Target, a Barstar (barnase inhibitor) domain-containing protein from Streptomyces: MTEHVLTLDLDGVTDKADLMDRCARHLELSDRFARNWDALAESLTGLPDGPESGPVLVVVRNWRRYAGARPEEWEIAQEVFASAADRTPALSVVLALGGSS

Starting nanobody, numbered sequentially along its chain: QLQLVESGGGLVQAGGSLRLSCTASGSNLVMGWFRQGPGKEREFVAVISPSGSATYYVDSVKGRFTISRDNAKNTLYLQMNSLKSEDTAVYYCAALYTSQLELRYWGKGTRVTVSS

Every structure and outcome here is a computed prediction, not a laboratory measurement.

What does Pro50→Tyr/Ala54→His/Leu101→Trp do for the starting nanobody?

Prediction: The mutant ranks lower. The binder has no reliable placement on the target with or without these aromatic side chains, so contacts cannot explain the result. The starting design remains the parent sequence.

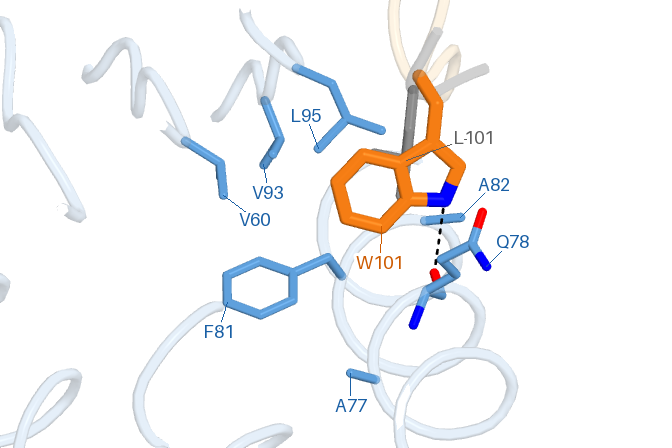
Leu101→Trp near target Gln78, Phe81 and Leu95, with the old side chain gray, the new one orange and target residues blue. Throughout, dashed lines are the polar contacts of just the one model drawn; a bond that most other predictions lack is treated as absent in the text.

How does Pro50→Thr/Ala54→Lys compare with the parent sequence?

Prediction: It comes out behind. With a hydroxyl at 50 and a positive charge at 54, the binder's position is still too uncertain to interpret.

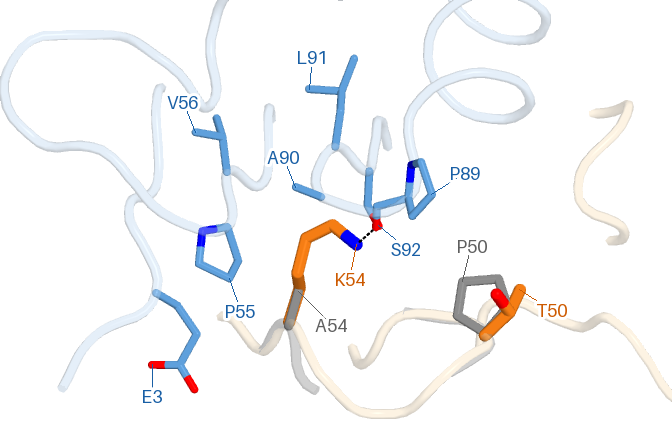
Pro50→Thr/Ala54→Lys near target Glu3, Pro55 and Ser92, with the old binder laid onto the new pose.

What follows from Ser49→Asp/Ser53→Gln/Leu96→Gln?

Prediction: The modelled interface improves greatly, and this mutant becomes the parent sequence. The binder now has a defined position. Its Gln96 hydrogen-bonds to the backbone of target Val93 and rests against Val94, its Gln53 lies on target Pro55, and its Asp49 grazes target Pro55 and Ser92. An amide can bond to a strand's backbone as leucine's side chain cannot, which may help, although no single change is isolated.

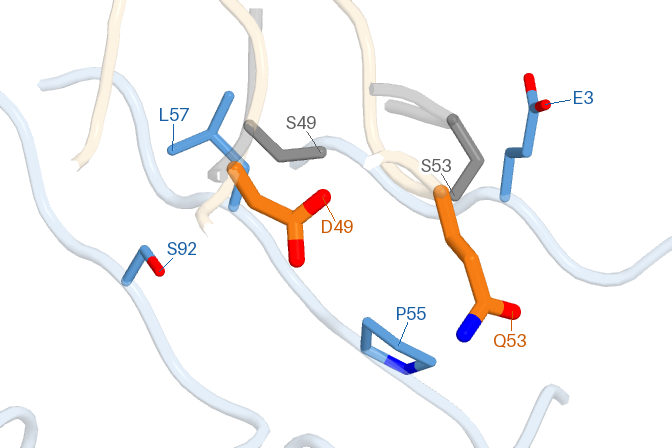
Ser49→Asp/Ser53→Gln with target Glu3, Pro55, Leu57 and Ser92.

What is the effect of Thr98→Gly?

Prediction: The change is beneficial and is carried forward. Threonine only brushes target Ala85 and Asp86, and glycine only brushes Ala85 and Leu91. Such faint contacts explain little, but glycine's flexibility may let the binder loop settle beside the target helix.

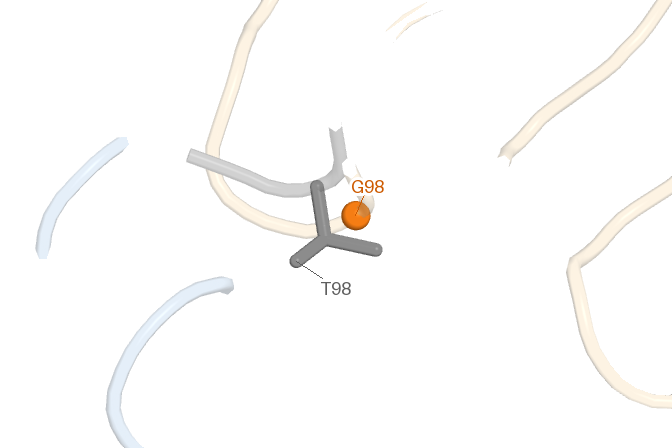
Thr98→Gly, with no target residue close enough to be drawn.

How does Gln53→Phe fare?

Prediction: It is neutral, and the parent sequence keeps glutamine. The ring retains the contact with target Pro55 and adds His4, with no evident advantage from the extra packing.

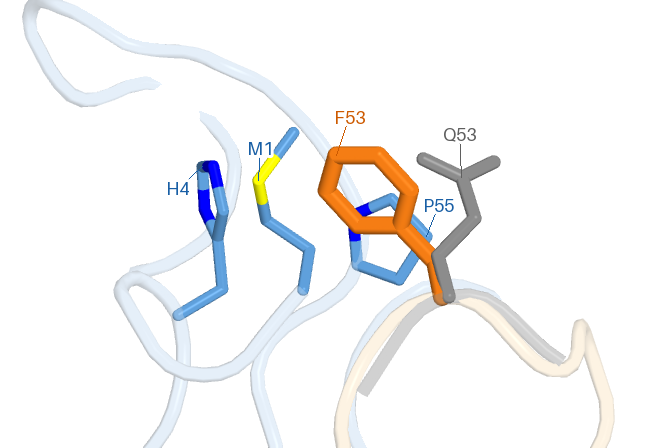
Gln53→Phe with target Met1, His4 and Pro55.

Where does Gln53→Asp/Gln96→Lys/Gly98→Thr rank?

Prediction: Far below the parent sequence. Lys96 preserves the bond to the target Val93 backbone, and both it and binder Val47 meet target Val94. However, Asp53 hardly reaches target Pro55, and Thr98 undoes a beneficial change. Either could contribute, as could lysine's charge.

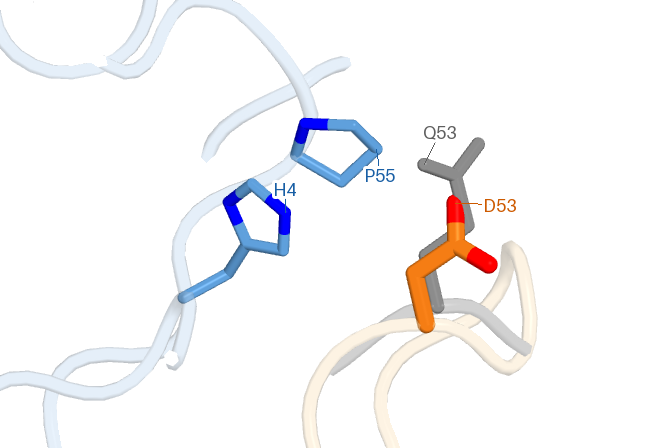
Gln53→Asp with target His4 and Pro55.

What happens with Gln53→Ser/Ala54→Ser/Glu102→Asp?

Prediction: The modelled interface deteriorates. The short Ser53 only skims target Thr2, Glu3 and Pro55, while residue 54 shifts from target His4 to Leu57. Asp102 keeps its contact with target Leu95, but binder Ser99 loses target Asp86. Thinner packing is a plausible cause.

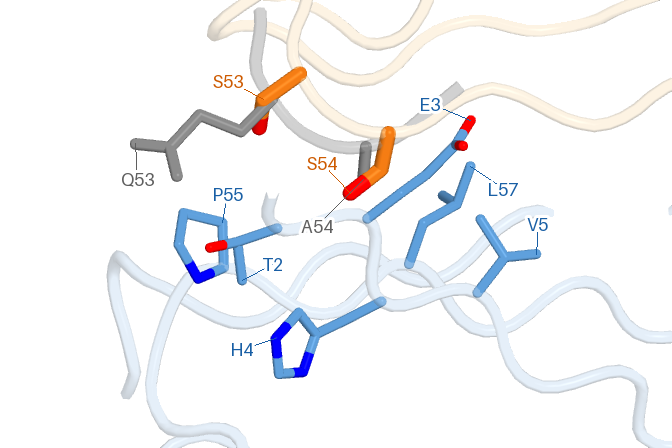
Gln53→Ser/Ala54→Ser near target Glu3, His4, Pro55 and Leu57.

How does the design respond to Asp49→Ser/Ala54→Ser/Thr55→Ser?

Prediction: It falls far behind and no longer has a dependable placement. In the parent sequence, Ala54 sits against target His4, while Asp49 and Thr55 make only glancing contacts. Together they seem to matter more than those contacts suggest.

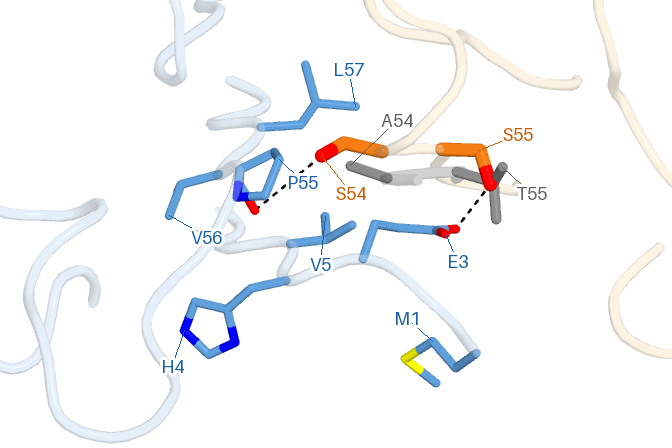
Ala54→Ser/Thr55→Ser near target His4, Val5, Pro55 and Leu57.

What does Ala54→Met do on its own?

Prediction: It is strongly deleterious. Alanine meets target His4, whereas methionine spreads across Glu3 to Val5 and Pro55 to Leu57. Binder Tyr56 gains target Arg61, but binder Gln53 loses Pro55. The long side chain probably displaces its own loop despite touching more of the target.

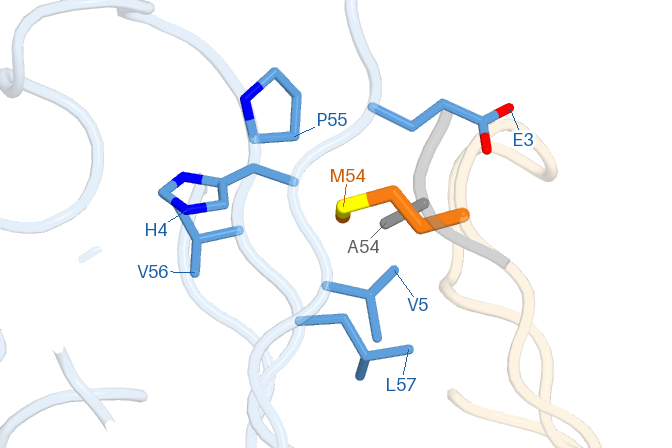
Ala54→Met with target Glu3 to Val5 and Pro55 to Leu57.

What comes of Pro50→Ser/Leu101→Phe?

Prediction: The mutant ranks much lower. Leu101 nestles between target helix residues Gln78, Phe81 and Ala82 and strand residues Val93 and Leu95, with a backbone-to-backbone hydrogen bond to Leu95. Phenylalanine keeps these neighbors and adds target Trp74 but loses the bond, perhaps because its bulk shifts the backbone. Ser50 also gives up proline's light touch on target Ser92 and may share the blame.

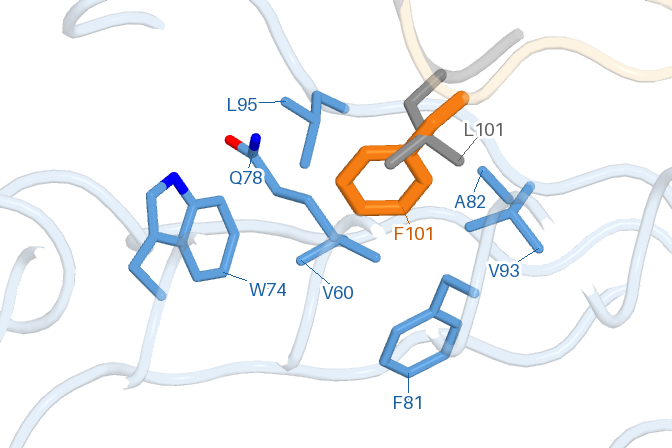
Leu101→Phe near target Trp74, Phe81, Val93 and Leu95.

How does Pro50→Gln/Glu102→Phe perform?

Prediction: It comes out behind. Gln50 hydrogen-bonds to target Ser92, and Phe102 reaches beyond target Leu95 to Trp63 and Leu97, but binder Phe34 loses its own contact with Leu97. The two rings may compete, or the loop may need proline's rigidity.

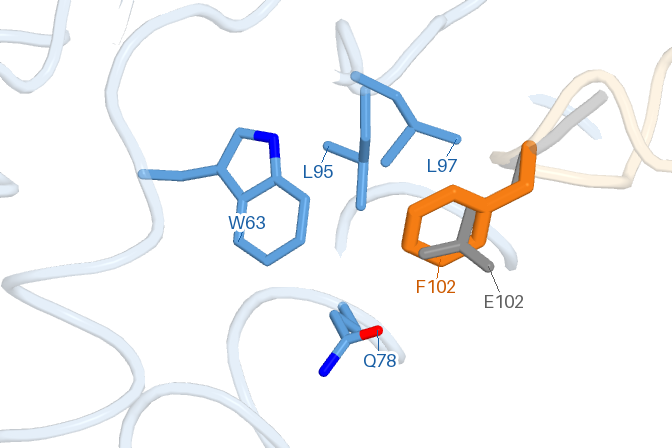
Glu102→Phe with target Trp63, Gln78, Leu95 and Leu97.

What does the charge reversal Asp49→Arg bring?

Prediction: The modelled interface deteriorates sharply. Where aspartate makes little contact, arginine forms a salt bridge with target Glu3, hydrogen-bonds to Ser92 and leans on Leu57. Binder Phe44 and Ser51 gain hydrogen bonds too. These gains do not explain the outcome, though binder Gln53 moves from target Pro55 to Glu3, suggesting an unfavorable rearrangement.

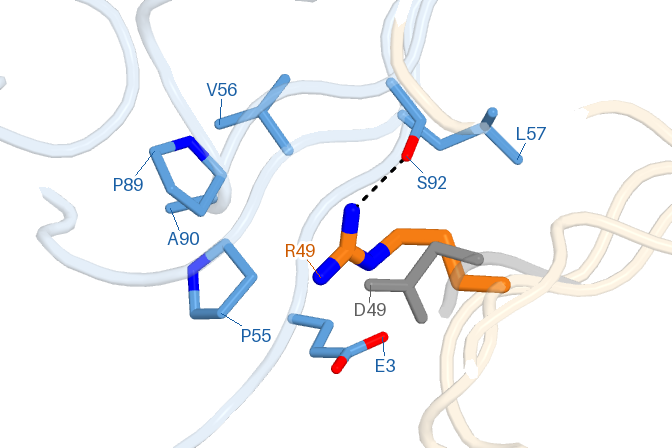
Asp49→Arg near target Glu3, Pro55, Leu57 and Ser92.

Where does Asp49→Tyr/Thr55→Val/Gly98→Met leave the design?

Prediction: Far behind, with no well-defined position on the target. All three original residues touch the target only lightly. There may be too little room for tyrosine or methionine, but no reliable contacts are available to show it.

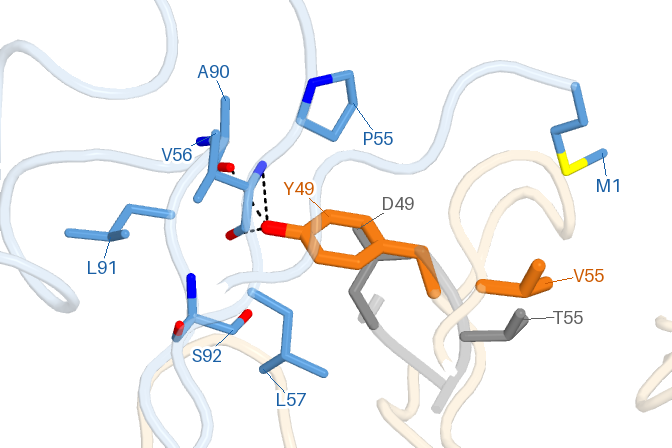
Asp49→Tyr/Thr55→Val near target Pro55, Leu57 and Ser92.

What about Gln53→Ser/Ala54→Ser, with Glu102 left in place?

Prediction: The pair is strongly deleterious. Ser54 hydrogen-bonds to the backbone of target His4 and Pro55, but alanine's packing on His4 is gone and Ser53 merely grazes Pro55. The new polar bonds apparently do not make up for the lost packing.

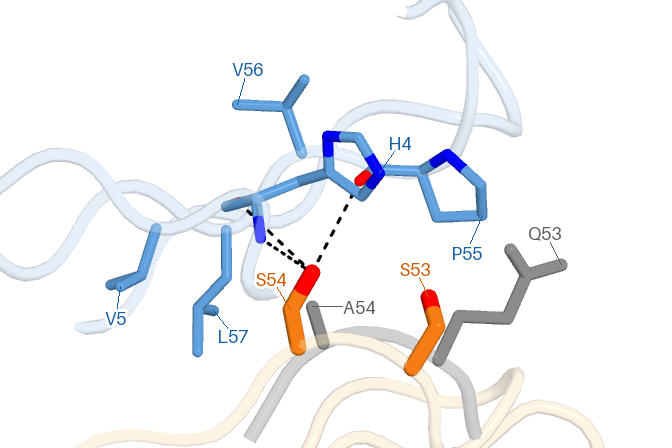
Gln53→Ser/Ala54→Ser near target His4, Val5, Pro55 and Leu57.

What is the result of Thr55→Ile/Leu103→Met?

Prediction: The mutant ranks higher and becomes the parent sequence. Ile55 lightly touches target Leu57 as well as Val5, while Met103 loses leucine's faint contact with target Val94. Elsewhere, binder Phe44 settles against target Val94 and binder Val47 against Leu57. The benefit may be indirect, through closer seating on these hydrophobic strands, and cannot be assigned to either change alone.

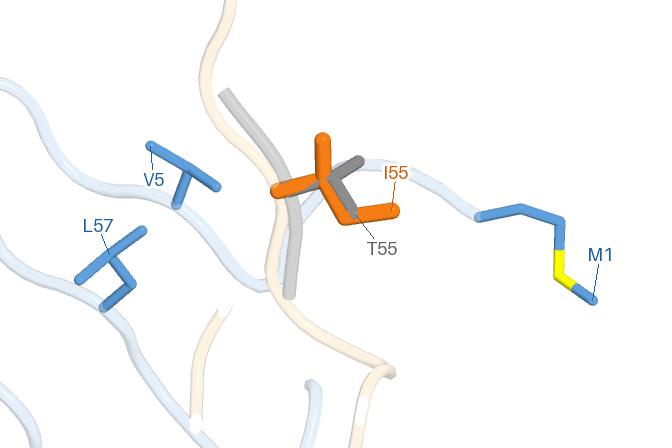
Thr55→Ile with target Met1, Val5 and Leu57.

How does Asp49→Ser/Gln53→Asp/Gln96→Leu measure up?

Prediction: It ranks far lower. Leu96 has no lasting contact, so the hydrogen bond to target Val93 disappears. Asp53 still lies on target Pro55, but Ser49 brushes only target Ser92, and binder Ala54 leaves target His4. The missing bond is a likely contributor among these losses.

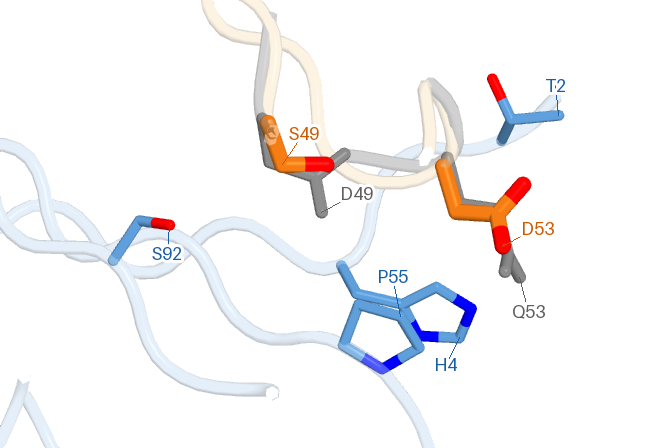
Asp49→Ser/Gln53→Asp with target Thr2, His4, Pro55 and Ser92.

What effect does Leu101→Pro have?

Prediction: The modelled interface deteriorates. Proline keeps only target Ala82 among leucine's neighbors, and the bond to target Leu95 is lost, consistent with proline's lack of a backbone NH. Binder Phe44 and Val47 also come away from target Val94 and Leu57.

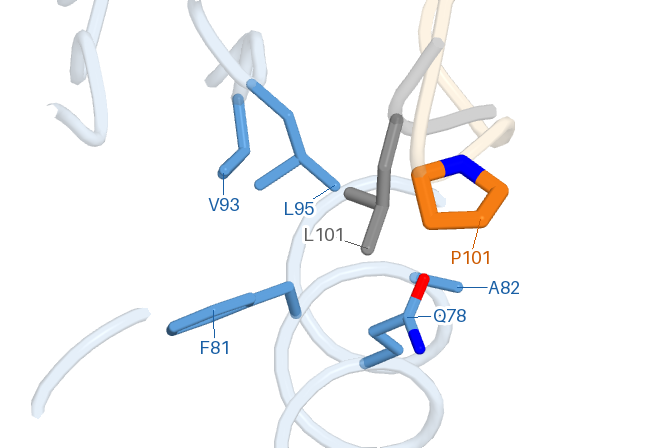
Leu101→Pro with target Gln78, Phe81, Ala82, Val93 and Leu95.

The best design carries Ser49→Asp/Ser53→Gln/Thr55→Ile/Leu96→Gln/Thr98→Gly/Leu103→Met. It comes out far ahead of the start in the prediction, with a confidently modelled interface.

Its sequence: QLQLVESGGGLVQAGGSLRLSCTASGSNLVMGWFRQGPGKEREFVAVIDPSGQAIYYVDSVKGRFTISRDNAKNTLYLQMNSLKSEDTAVYYCAAQYGSQLEMRYWGKGTRVTVSS

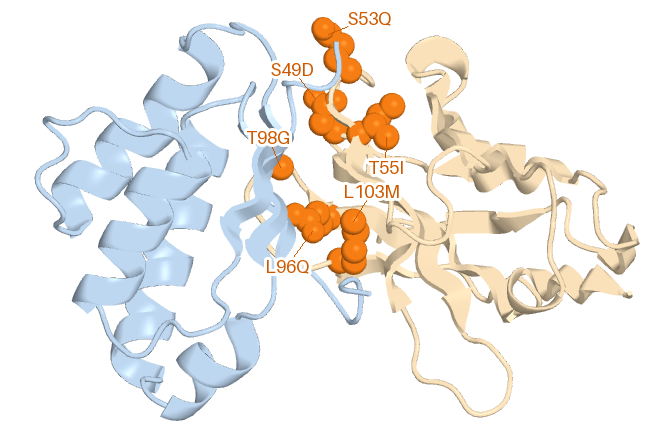
The whole final complex, with the target pale blue, the binder pale orange and side chains that differ from the start as orange spheres.

The predictions favor a binder that covers this target's hydrophobic strands and hydrogen-bonds to their backbone. Leucine at 101 fits between helix and strand while bonding to target Leu95, and glutamine at 96 offers a polar group to the backbone of target Val93. Binder Phe34, Phe44, Val47 and Tyr56 supply nonpolar surface for target Val5, Leu57, Val59, Val94, Ala96 and Leu97, while binder Ser99 and Glu102 rest on target Asp86 and Leu95.

Binder position 53 does best with a side chain that lies on target Pro55, either glutamine or phenylalanine, and position 54 with a small, nonpolar alanine. Glycine is preferred to threonine at 98. Asp49, Ile55 and Met103 are favored as parts of combinations, and every mutant replacing Pro50 ranks lower, though none tests it alone.

The predictions argue against arginine at 49, methionine at 54, paired serines at 53 and 54, and proline at 101. Aromatic rings at 101 are also suspect, although tried only alongside other changes. Extra contacts appear to be a poor trade when they cost the packing on target Pro55 or the backbone bond to target Leu95.